Designing a minibinder against a PadR domain protein

The target is a bacterial protein, the transcription regulator PadR N-terminal domain-containing protein.

Target sequence: MRFSKEMLKGSAEIIVLKILADENENYGYELIKAIRAQSNDIFHLQEGTLYPLLYRLEKKKYITSTVKKAASGKDRRYYSLTSVGKKILAQGEKEIQAFARGLKNVFHFSL

Starting binder sequence: SSPNLLQQAVDIFKYYYKEGQFGLMLHSLHDLVKKSKANEKQKEEVRAVLRKEFSKIPSFDDEDDIEDYLDIITD

A model of the two together, with the target as the first chain:
Amino acid sequence: MRFSKEMLKGSAEIIVLKILADENENYGYELIKAIRAQSNDIFHLQEGTLYPLLYRLEKKKYITSTVKKAASGKDRRYYSLTSVGKKILAQGEKEIQAFARGLKNVFHFSL
Amino acid sequence: SSPNLLQQAVDIFKYYYKEGQFGLMLHSLHDLVKKSKANEKQKEEVRAVLRKEFSKIPSFDDEDDIEDYLDIITD
Repeated sequence: MRFSKEMLKGSAEIIVLKILADENENYGYELIKAIRAQSNDIFHLQEGTLYPLLYRLEKKKYITSTVKKAASGKDRRYYSLTSVGKKILAQGEKEIQAFARGLKNVFHFSL
Repeated sequence: SSPNLLQQAVDIFKYYYKEGQFGLMLHSLHDLVKKSKANEKQKEEVRAVLRKEFSKIPSFDDEDDIEDYLDIITD
């Protein structure tokens, strides 16, 4: 099952911040794989959506990046969470939890 | 217009696309356009040529995503 792009994009910033908090740092392709794995294949974020998102998160100073060689020997841009980004994540987690409770109540399902 | 700028943009695009490195691509193209001090006409020309390249990529099937890349590149 896949969400509409609009629905997934609304949460994509907080989801990316959460993955980076859990894994300390990561590069874009591995972020895509991590999102799929951690959501049990429910969330699929495309490359076309991910990299502009990462650029904007860095402009907002929620994340930072550095270029270094991966195990493959290729250069990769690794992203990691800043202290500001950690605060945004904490607030975003509260908002997502409230949203999920609202949906549970409206649709009468259990999570 | 600057044929050299447009060719450089396409060359950078193809290099990083072949390497699967869209993060590096986005930053390199942004730096190219910014350092070139492109005017608005040149920025539109860069957008046009890169839009054609992005449209060939199967995973860029969302026009809004392509425009997001172009907005960042020419910012």

Every structure and binding outcome here is a computational prediction, and none has been measured in the lab.

Is the mutant with D to E at binder position 75 a poorer binder than the starting design? No, it is predicted to be a better one, and it becomes the baseline. The aspartate at the binder's C terminus has no stable partner, whereas glutamate hydrogen bonds to target Y55 and forms a salt bridge with target K59. Its extra methylene probably supplies the reach.

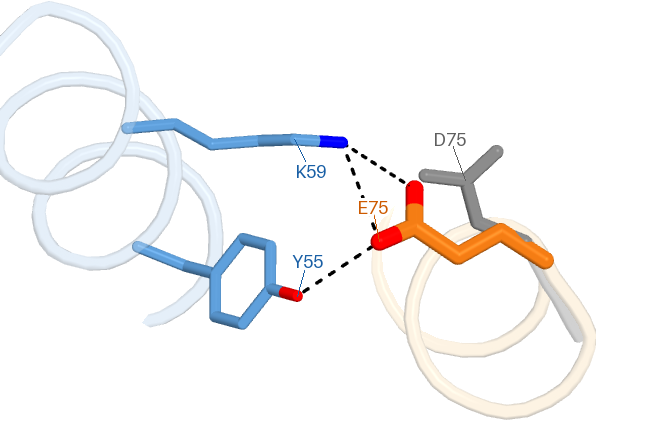
D to E at binder position 75, with the old side chain in gray, the new one in orange, and target Y55 and K59 in blue. Throughout, dashed lines are the polar contacts of just the one model drawn; the discussion ignores those that don't recur across predictions.

If the baseline acquires I to M at position 72, which way does binding move? Downward, the prediction says, so isoleucine stays. Both side chains sit in the binder's fourth helix against target P52, Y55 and R56, so the contacts do not explain the drop. Flexible methionine may cost more to hold in place.

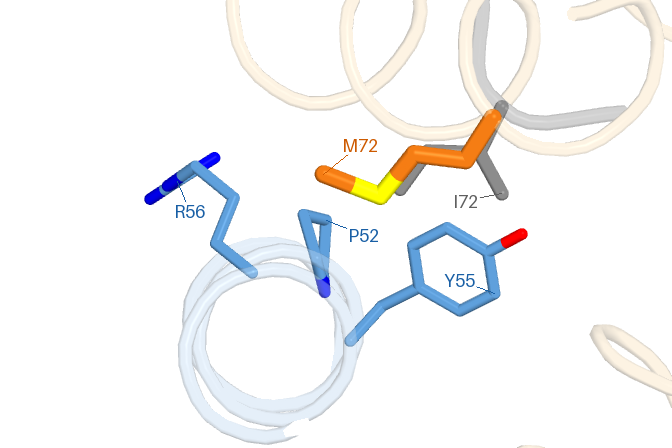
I to M at binder position 72, beside target P52, Y55 and R56.

True or false: G to I at position 23, with E to Y at position 75, strengthens binding? False; predicted binding gets far weaker, and neither is kept. In the baseline, binder G23 in the second helix grazes target Y51, R77 and Y79, while binder E75 engages target Y55 and K59. The mutant cannot be placed reliably on the target. Crowding at 23 and a lost charge at 75 are both plausible causes.

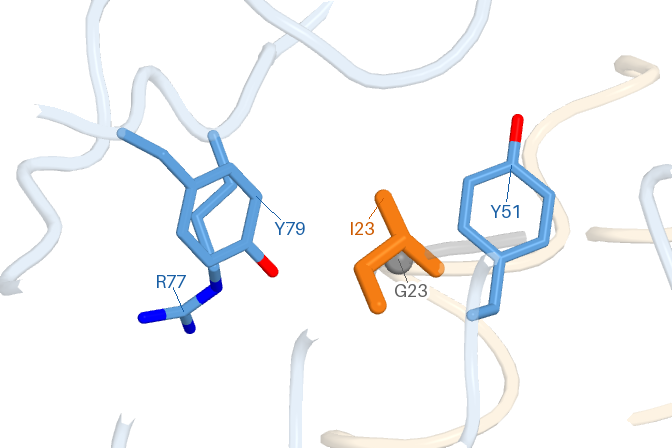
G to I at binder position 23, near target Y51, R77 and Y79.

Is F to H at position 60 favourable or unfavourable for binding? Unfavourable in the model, so the baseline stands. From a binder loop, phenylalanine rests on target E47 and G48. The smaller, more polar histidine only brushes G48, and neighbouring binder S59 loses its hydrogen bonds to both residues. A nonpolar ring seems to help seat this loop.

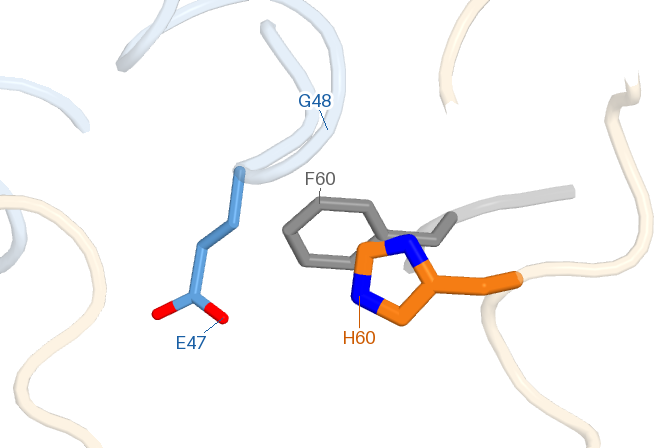
F to H at binder position 60, beside target E47 and G48.

Does H to D at position 27, with D to N at position 61, make a poorer binder than the baseline? Yes, a poorer one by prediction, and the pair is dropped. In the binder's second helix, H27 lies against target Y55 and R77; aspartate trades that packing for a salt bridge to R77. Binder loop position 61 is marginal to the interface before and after, but this mutant alone cannot assign the blame.

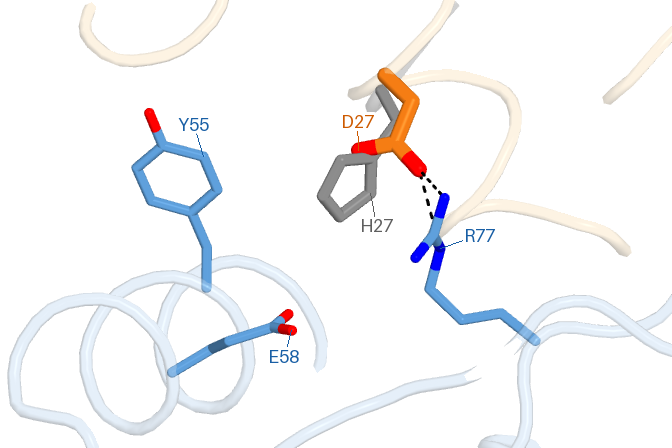
H to D at binder position 27, with target Y55, E58 and R77.

Suppose the baseline takes only H to D at position 27: where does binding go? Downward again in the prediction, so this substitution is harmful by itself and is left out. The salt bridge to target R77 forms, but binder positions 26 and 27 both lose contact with target Y55. An added charge pair apparently cannot replace a ring's packing here.

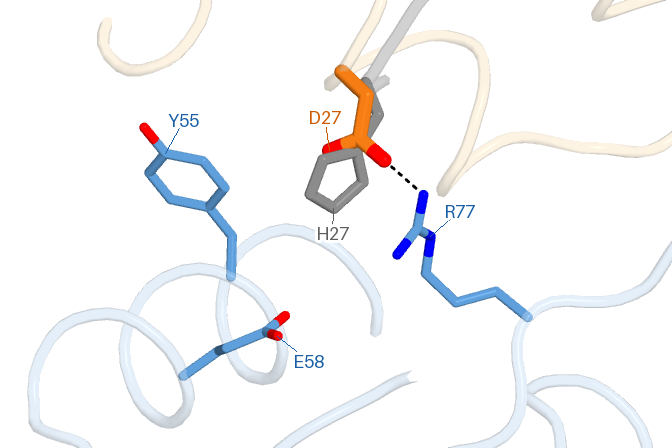
H to D at binder position 27 alone, with target Y55, E58 and R77.

Is it true that D to F at position 68, with I to A at position 72, strengthens binding? No; modelled binding gets weaker, and the baseline is unchanged. In the binder's fourth helix, F68 still touches target P52 and R56 but cannot make aspartate's salt bridge to R56. Binder A72 reaches only target Y55, giving up isoleucine's contacts with P52 and R56. Either loss could matter.

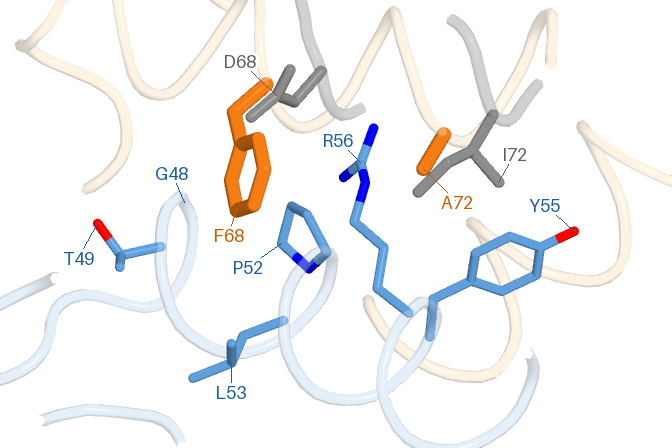
D to F at binder position 68 and I to A at position 72, with target G48, T49, P52, L53, Y55 and R56.

Are G to D at position 23 and H to Y at position 27 together favourable or unfavourable? Favourable for predicted binding, and this mutant becomes the baseline. Where glycine made only glancing contact, binder D23 leans on target Y51 and hydrogen bonds to target Y79. Binder Y27 preserves histidine's packing against target Y55 and R77 and adds a hydrogen bond to target E58, plausibly thanks to its longer reach. The credit belongs to the pair.

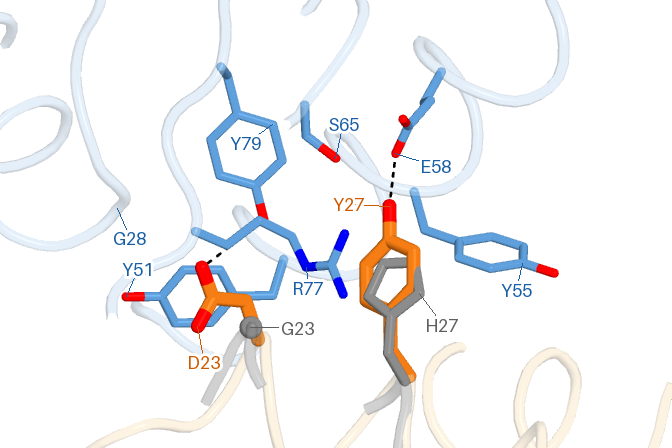
H to Y at binder position 27 and G to D at position 23, with target residues including Y51, Y55, E58, R77 and Y79.

Is the mutant with L to Y at position 24 a poorer binder than the baseline? Yes, it is expected to be poorer, so leucine stays. From the binder's second helix, leucine touches V67 and D75 on the target's strands, while tyrosine keeps only V67. The rigid, hydroxyl-tipped ring may fit this surface less well.

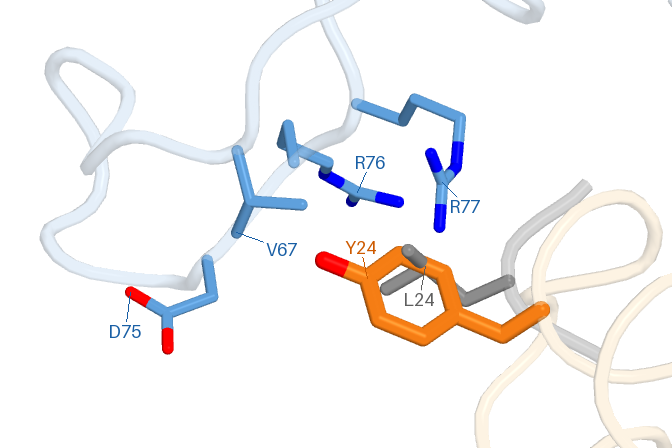
L to Y at binder position 24, near target V67, D75, R76 and R77.

Which direction would binding move with E to W at position 19? Probably nowhere; the prediction stays about flat, and glutamate is retained. This residue in the binder's first helix exchanges a salt bridge with target K74 for ring packing against the same lysine. The two interactions may be worth about the same.

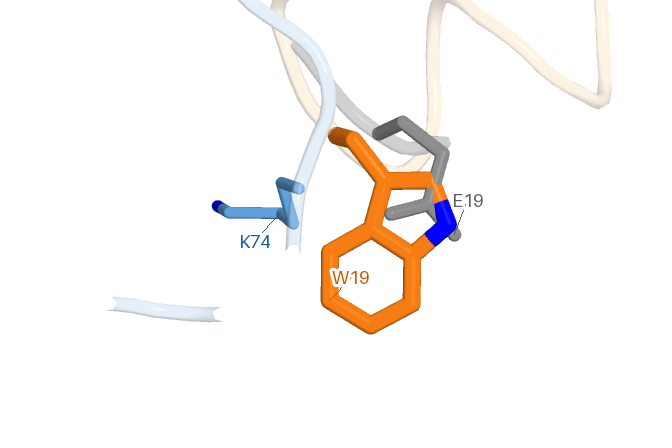
E to W at binder position 19, beside target K74.

True or false: Y to W at position 69 strengthens binding? True, predicted binding improves greatly, giving a new baseline. The tyrosine in the binder's fourth helix contacts only target P52. Tryptophan covers both target Y51 and P52 and hydrogen bonds to the backbone of target G48. Its broad indole ring, which carries an NH donor, seems well matched to this helical surface. Elsewhere, binder G20 gains a hydrogen bond to target R76, and binder D23 shifts its hydrogen bond from target Y79 to the backbone of target R77.

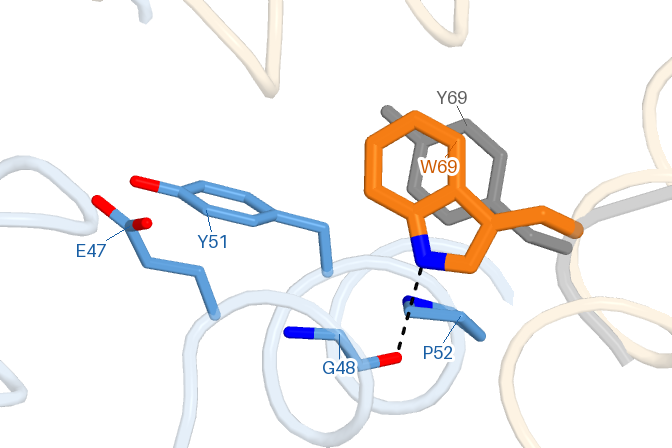
Y to W at binder position 69, with target E47, G48, Y51 and P52.

Is D to G at position 23, with L to M at position 24, favourable or unfavourable? Neither; it looks neutral in the model, and the baseline stays. Glycine gives up aspartate's packing against target Y51 and R77 and its hydrogen bond to the R77 backbone. Methionine keeps leucine's contacts and adds target R76. The effects may cancel, or both may be small.

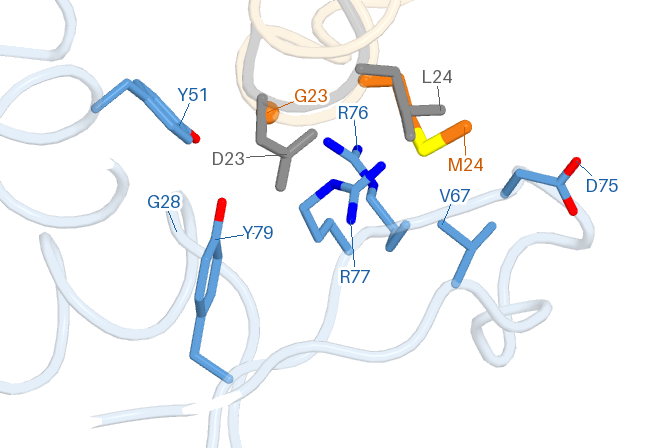
L to M at binder position 24 and D to G at position 23, with target residues including Y51, V67, D75, R76 and R77.

Does E to R at position 19, with D to N at position 23, give a poorer binder? Yes, a far poorer one as computed, and neither is carried forward. Binder R19 loses the backbone hydrogen bond that E19 now makes to target K74. Binder N23 keeps the hydrogen bond to target R77 but no longer packs against it. Both substitutions remove negative charge near a basic target strand, so electrostatics may contribute, although D23 was given up without net cost in the previous mutant.

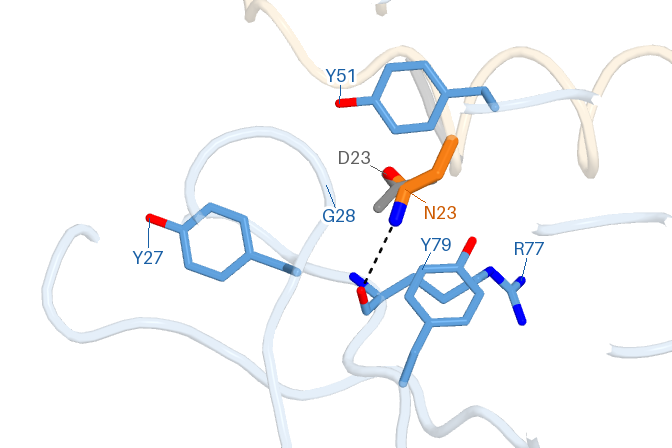
D to N at binder position 23, with target residues including Y51, R77 and Y79.

If the baseline gains D to K at position 23 and H to W at position 30, which way does binding move? Sharply downward, by prediction, so both are discarded. In the baseline, binder D23 sits against target Y51 and R77, and binder H30, further along the same helix, skims target Y55. The mutant yields no trustworthy bound structure. Lysine may be repelled by R77, or tryptophan may be too bulky.

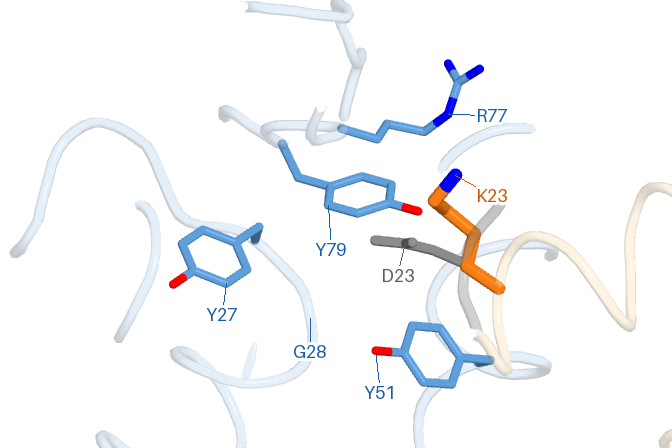
D to K at binder position 23, with target residues including Y51, R77 and Y79.

Is it true that I to F at position 72 strengthens binding? No; predicted binding gets much weaker, and isoleucine remains. Isoleucine spans target P52, Y55 and R56, whereas the larger phenylalanine touches only Y55. Binder D65 also loses its hydrogen bond to the backbone of target T49. Shape appears to matter more here than hydrophobic bulk.

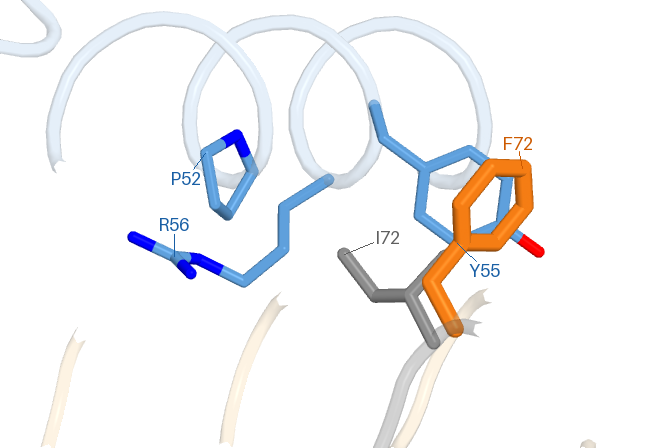
I to F at binder position 72, beside target P52, Y55 and R56.

Is F to Y at position 13, with L to F at position 24, favourable or unfavourable? Neither; predicted binding is about the same, and the baseline holds. Position 13, in the binder's first helix, has no lasting target contact either way. Binder F24 adds target R76 and R77 to leucine's partners, but binder G20 and D23 lose their hydrogen bonds to those same residues, which may offset the gain.

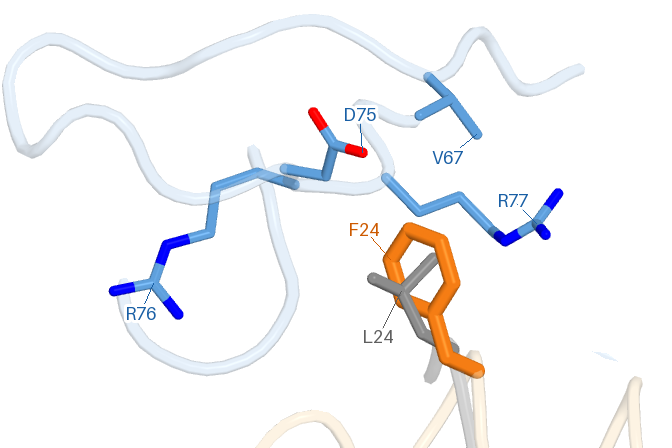
L to F at binder position 24, near target V67, D75, R76 and R77.

The best design of the series carries G to D at position 23, H to Y at position 27, Y to W at position 69 and D to E at position 75. It is predicted to bind far better than the start, with a confidently modelled interface.

Final binder sequence: SSPNLLQQAVDIFKYYYKEGQFDLMLYSLHDLVKKSKANEKQKEEVRAVLRKEFSKIPSFDDEDDIEDWLDIITE

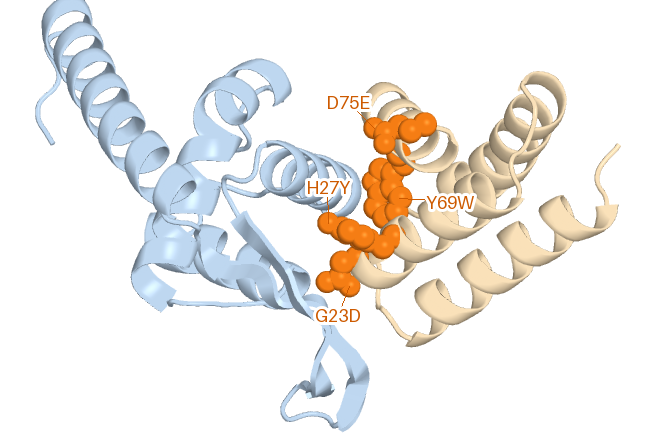
The final complex, with the target in pale blue, the binder in pale orange, and side chains that differ from the start as orange spheres.

The predictions favour a binder that covers the target's helical surface from E47 to R56 with well-fitted nonpolar and aromatic side chains. Binder F22, L26, Y27, F60, W69 and I72 do this work. Tryptophan at 69 gives the largest gain from a single substitution, position 72 prefers compact, branched isoleucine, position 60 prefers phenylalanine to histidine, and position 27 does well with a ring against target Y55 and R77.

Around that core, the predictions favour acidic side chains: binder D62 and D65 pair with target K5, D65 also with target K9, and binder D68 with target R56. Binder E75 reaches target Y55, though its salt bridge to target K59 is absent from the final model. Facing the target's strands, binder position 23 works as aspartate or glycine, position 19 as glutamate or tryptophan, and position 24 as leucine, with methionine and phenylalanine tolerated in double mutants.

The substitutions to avoid, by these predictions, are methionine or phenylalanine at binder position 72, histidine at 60, aspartate at 27 and tyrosine at 24. Isoleucine, asparagine or lysine at 23 and arginine at 19 also deserve caution, though each appears only alongside another substitution.